Researcher: The target is an EthD family reductase from Actinomycetota: MIKTVTLLARRPDLTSEQFHDHWKNVHAPLVLAMSRVRRYVQCRPLVVPGREAPCDGVAEVWYDSVEDFLATADSPEYERLLDDEKNFMGAKTQDSVFVIVEEDEILAG

The starting binder is a nanobody: QVQLVESGGGVVQPGRSLRLSCAASGSIDSINVMGWYRQAPGKQRELVASIFIKYGVTNYADSVKGRFTISRDNSKNTMYLQMNSLKPEDTAVYYCYAKNHDYFRPGNSDRTKYWGQGTQVTVSS

Which part of the target is involved?

Modeller: A largely helical stretch from E67 to K86, mixing hydrophobic and acidic side chains, plus nearby loops and the strand residues F98 and I100. Numbering is sequential along each chain, with no antibody scheme. All structures, and all gains or losses in binding, are computed rather than measured.

Researcher: The first trial is P106I in the binder's CDR3. The starting design has no reliable pose, so the proline's contacts are unknown. Is the variant likely to gain or lose affinity?

Modeller: Likely to lose it, so P106 stays. The pose remains uncertain, leaving no contacts to explain why.

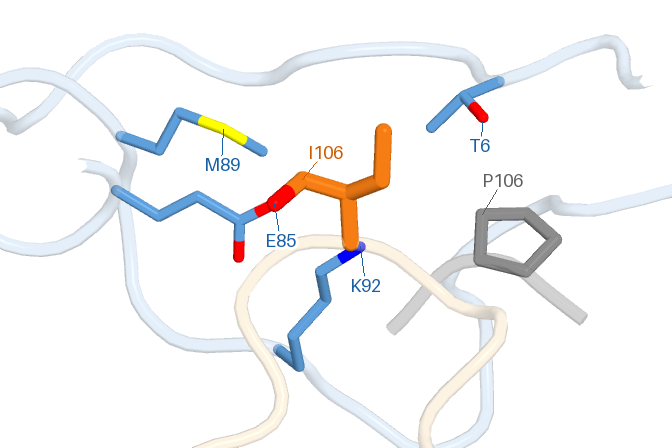
P106I near target T6, E85, M89 and K92, with the old binder laid onto the new pose, the old side chain gray, the new orange and target residues blue. Here and below, any dashes link polar atoms that lie close in one sampled model; the text goes by what most predictions agree on, which may be fewer bonds.

Researcher: Suppose CDR3 carries F104L and R111K, both at positions with unknown contacts. Would this be a poorer binder?

Modeller: Yes, a poorer one is predicted, and neither is kept. There is still no dependable pose, and the two effects cannot be separated.

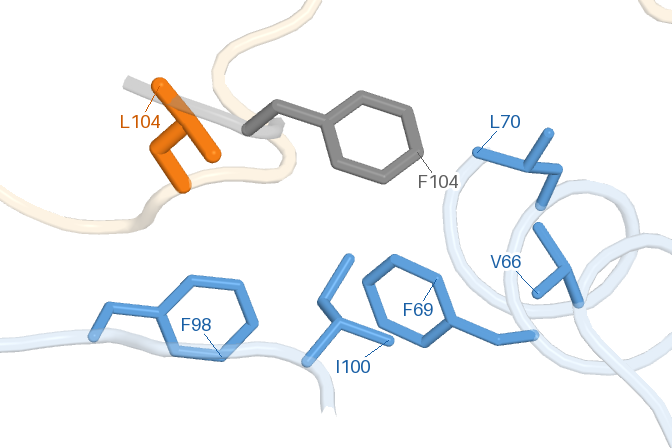
F104L near target V66, F69, L70, F98 and I100.

Researcher: Might F52I in CDR2 with Y103F in CDR3, again with the old contacts unknown, be expected to weaken binding?

Modeller: No; binding is predicted to improve, making this the best design so far. A credible pose appears, with binder I52 against target L70 and D74, and binder F103 against L70, A73 and D74. Two nonpolar side chains plausibly suit this patch, though this trial cannot divide the credit.

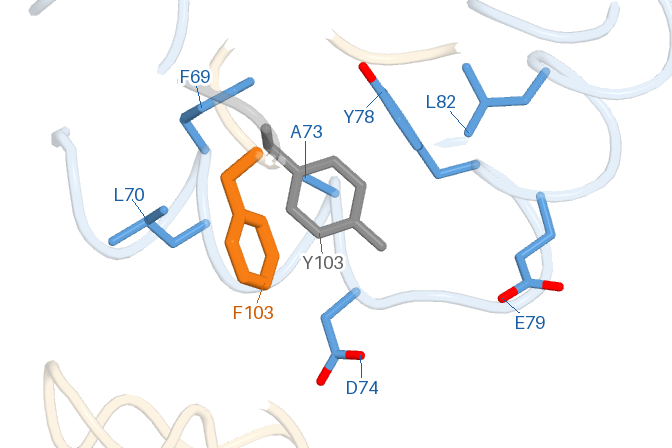
Y103F near target F69, L70, A73, D74, Y78, E79 and L82.

Researcher: F103Y restores tyrosine where the binder meets target L70, A73 and D74, keeping I52. Is affinity likely to rise or fall?

Modeller: It is predicted to fall sharply, and the pose becomes uncertain. So I52 alone is insufficient, and F103 stays. Tyrosine adds only a hydroxyl, which may be costly to bury here.

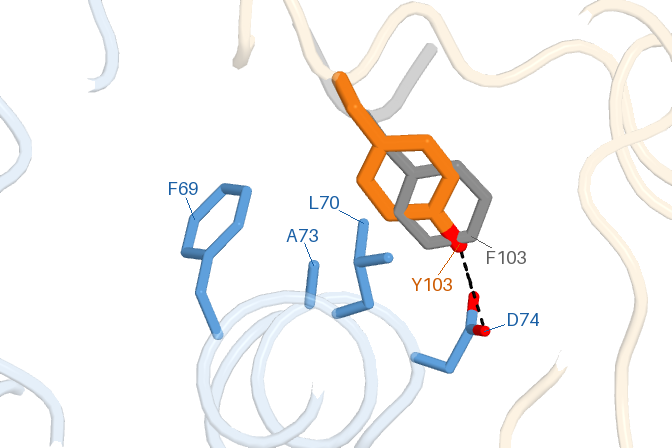
F103Y near target F69, L70, A73 and D74.

Researcher: In CDR2, N59 hydrogen-bonds to the backbone of target A71. With N59D, would the binder be poorer?

Modeller: Yes, far poorer by prediction, with no reliable pose, so N59 stays. Aspartate cannot donate a hydrogen bond as the amide can, and its charge probably sits badly near target D74.

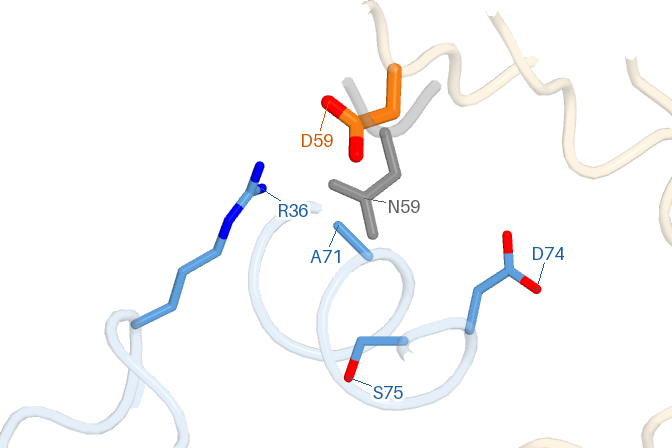
N59D near target R36, A71, D74 and S75.

Researcher: K99 in CDR3 forms salt bridges with target D74 and E79. Might the K99V variant bind more poorly?

Modeller: Yes, poorer binding is expected, and K99 stays. Valine makes no lasting contact, while binder R111 loses its salt bridge to target D83 and gains a hydrogen bond to the A73 backbone. The lost charge pairs are the likely cost.

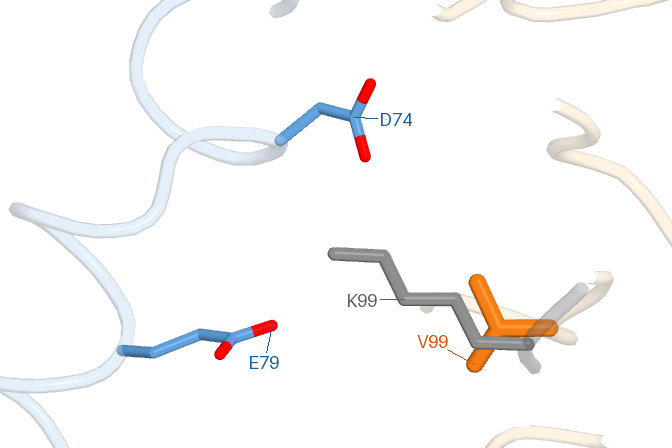
K99V near target D74 and E79.

Researcher: F103T replaces the binder's ring on target L70, A73 and D74. Is a gain or loss of affinity likely?

Modeller: A large loss is predicted, so it is dropped. The binder can no longer be placed reliably. Threonine is probably too small and polar to cover that patch.

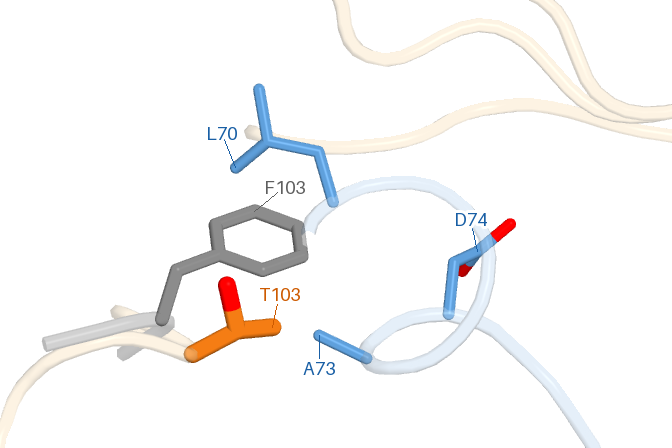
F103T near target L70, A73 and D74.

Researcher: H101 in CDR3 hydrogen-bonds to the backbone of target A73. Suppose H101F is present. Would binding suffer?

Modeller: No, it is predicted to improve, and this becomes the best design so far. F101 rests on target L82. Binder N59 and R111 gain hydrogen bonds to the backbones of target D74 and E79 respectively, and binder N108 meets target K92. Hydrophobic packing and these adjustments seem to outweigh the histidine's bond.

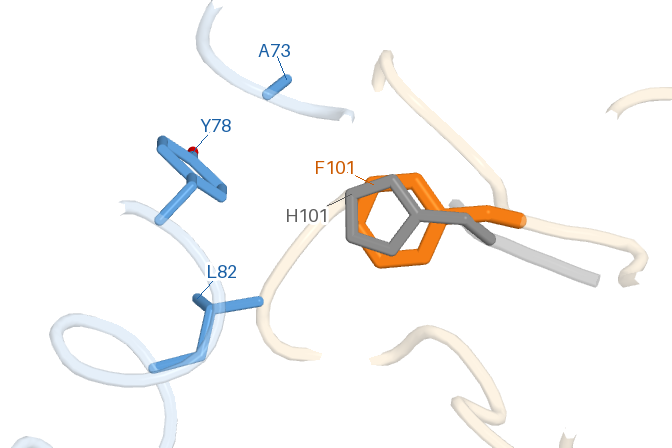
H101F near target A73, Y78 and L82.

Researcher: D29 in CDR1 has no persistent target contact. Might D29S be expected to weaken binding?

Modeller: No; predicted binding is similar, and the mutation is not carried forward. Serine makes no stable contact either. Binder N108 loses its contact with target K92, apparently at little cost.

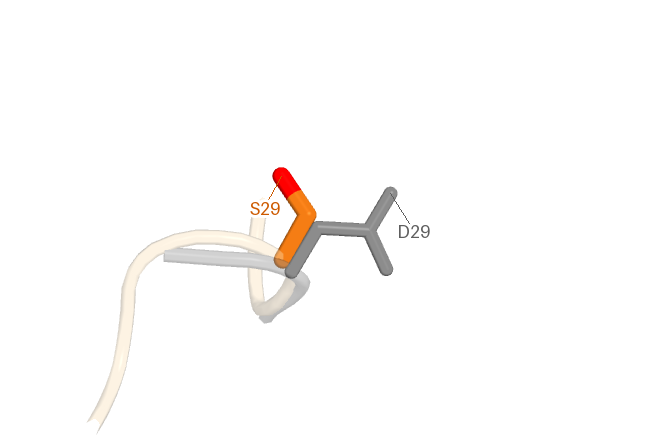
D29S, with no target residue close enough to draw.

Researcher: I52 in CDR2 lies against target L70 and D74. Is I52L likely to gain or lose affinity?

Modeller: Likely to lose a great deal, with the pose in doubt, so I52 stays. Leucine has the same size but branches differently, suggesting that shape matters beyond hydrophobicity.

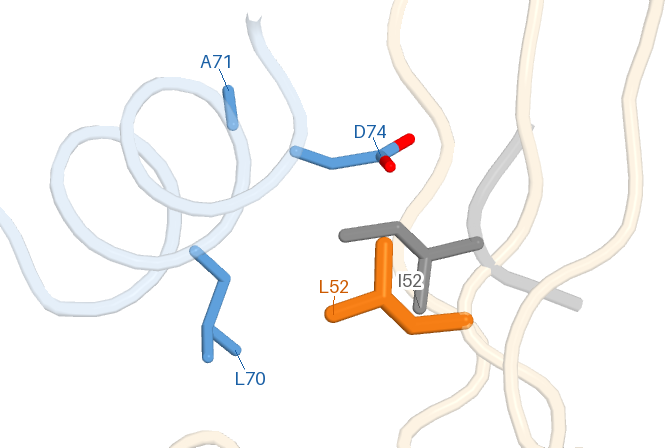
I52L near target L70, A71 and D74.

Researcher: S50 in CDR2 hydrogen-bonds to target D74. Would S50A make a poorer binder?

Modeller: Yes, a far poorer one is predicted, and S50 stays. Alanine only grazes D74. Binder V33 and I52 also come off D74, and framework L47 leaves target P76. Binder Y97 gains a hydrogen bond to D74 and F101 reaches target A73 and Y78, without compensating. The serine hydroxyl probably holds the surrounding packing in place.

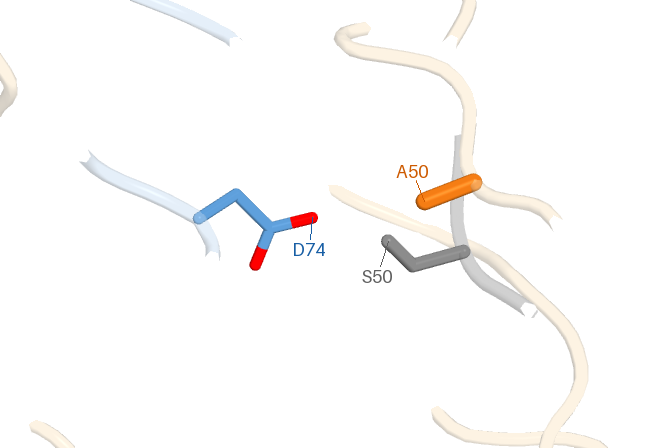
S50A near target D74.

Researcher: Binder Y55 touches target L70, and binder K99 pairs with D74 and E79. Might Y55S with K99R bind more poorly?

Modeller: Yes, much poorer binding is expected, with no trustworthy pose, and neither is kept. Removing the ring could uncover L70, or the bulkier arginine could fit badly. The trial cannot say which.

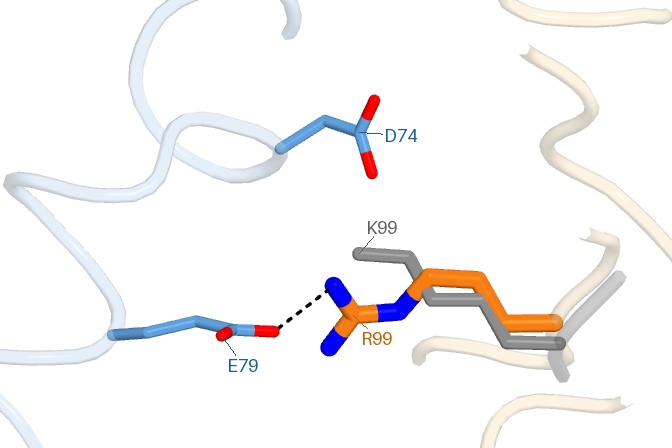
K99R near target D74 and E79.

Researcher: F104 in CDR3 sits against target I100. Is F104Y likely to raise or lower affinity?

Modeller: Likely neither; predicted affinity holds, and F104 stays. Tyrosine keeps the I100 contact, so this position seems to have room for a hydroxyl.

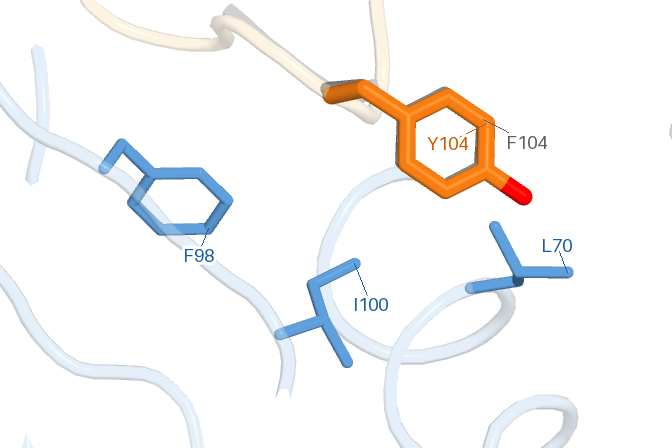
F104Y near target L70, F98 and I100.

Researcher: Suppose CDR3 carries F103D and K113R, replacing the ring on target L70, A73 and D74 and a lysine paired with E79. Would the binder be poorer?

Modeller: Yes, far poorer as modelled, with no settled pose, so both are dropped. A carboxylate beside target D74 is a plausible cause, although K113R could contribute.

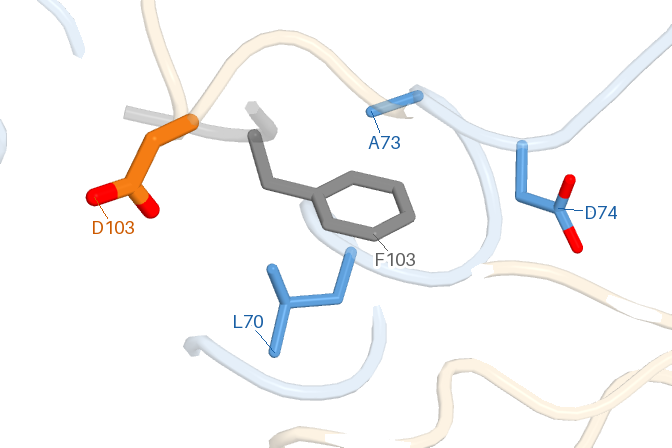
F103D near target L70, A73 and D74.

Researcher: K54 in CDR2 makes no lasting target contact. Might the charge reversal K54E weaken binding?

Modeller: No; it is expected to bind better, and becomes the best design so far. E54 has no stable contact either, though binder N108 gains a hydrogen bond to the backbone of target T93. The contacts do not clearly explain the gain.

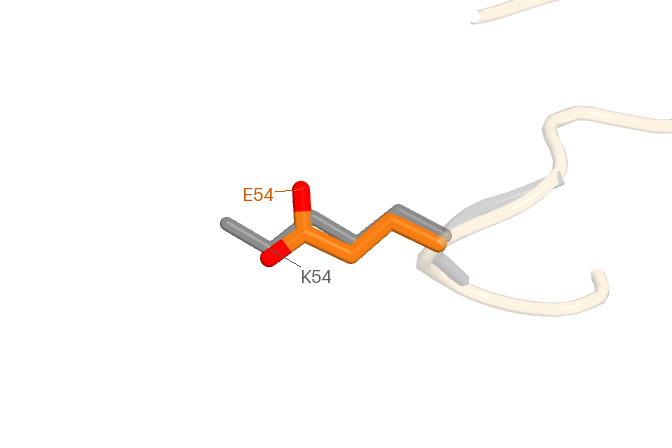
K54E, with no target residue close enough to draw.

Researcher: V33 in CDR1 touches target D74, and binder F103 covers L70, A73 and D74. Is V33G with F103I likely to gain or lose affinity?

Modeller: A large loss is predicted, and neither is kept. Glycine loses the contact, and isoleucine retains only L70. Also gone are binder N59's bond to target D74, F101's contact with L82 and N108's bond to T93. Shrinking both side chains probably loosens the packing around D74, though their shares are unknown.

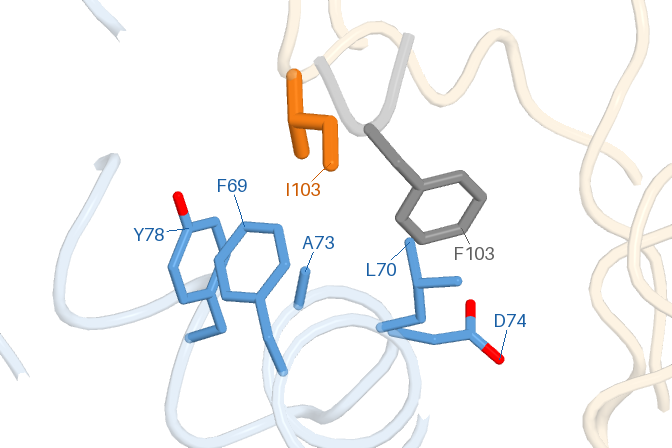
F103I near target F69, L70, A73, D74 and Y78.

Researcher: R111 in CDR3 bonds to the backbone of target E79, lies on L82 and forms a salt bridge with D83, close to the like-charged K86. Would R111N make a poorer binder?

Modeller: Yes, a far poorer one is predicted, so R111 stays. Asparagine touches and hydrogen-bonds to E79 alone. Binder P106 now meets target L82, but N108 loses its bond to target T93. Arginine's reach and charge seem worth more than any relief from K86 repulsion.

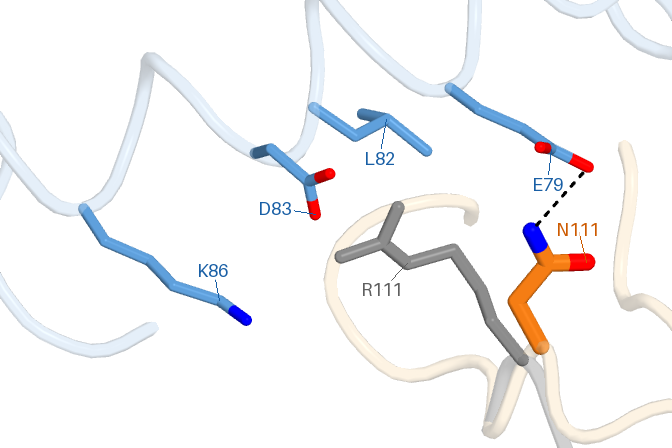
R111N near target E79, L82, D83 and K86.

Researcher: Which design is best overall?

Modeller: The one carrying F52I, K54E, H101F and Y103F. It is predicted to bind far better than the start, with moderate confidence in the modelled interface. Its sequence is: QVQLVESGGGVVQPGRSLRLSCAASGSIDSINVMGWYRQAPGKQRELVASIIIEYGVTNYADSVKGRFTISRDNSKNTMYLQMNSLKPEDTAVYYCYAKNFDFFRPGNSDRTKYWGQGTQVTVSS

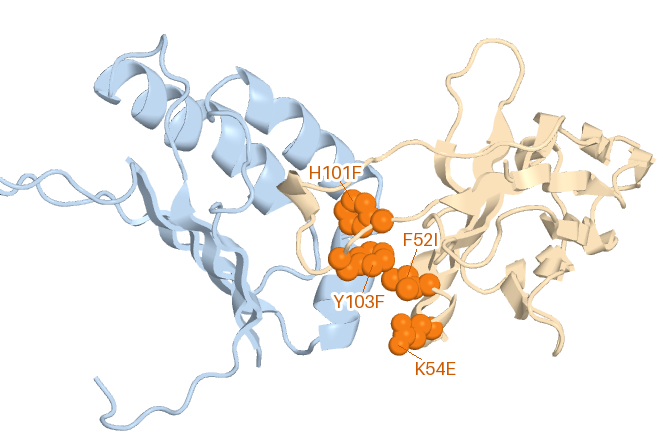
The final complex, with the target pale blue, the binder pale orange and side chains that differ from the start as orange spheres.

Researcher: What does this target want from a binder?

Modeller: The predictions favor closely fitted nonpolar side chains along its helical stretch: isoleucine at binder position 52 and phenylalanine at 103 around target L70, and phenylalanine at 101 against L82. They also favor partners for the target's acids, namely the binder's S50 hydroxyl and K99 amine for D74, and R111 for D83, plus an amide at 59 to bond with the backbone. Binder V33, Y55 and K113 make contacts too, but no trial isolates their worth. Glutamate is favored over lysine at 54, for unclear reasons.

The predictions argue against tyrosine or threonine at 103, leucine at 52, aspartate at 59, and removing the hydroxyl at 50 or the positive charge at 99 or 111. Serine at 29 and tyrosine at 104 appear tolerated, whereas around target L70 and D74 even one hydroxyl or a shifted branch can carry a large predicted cost.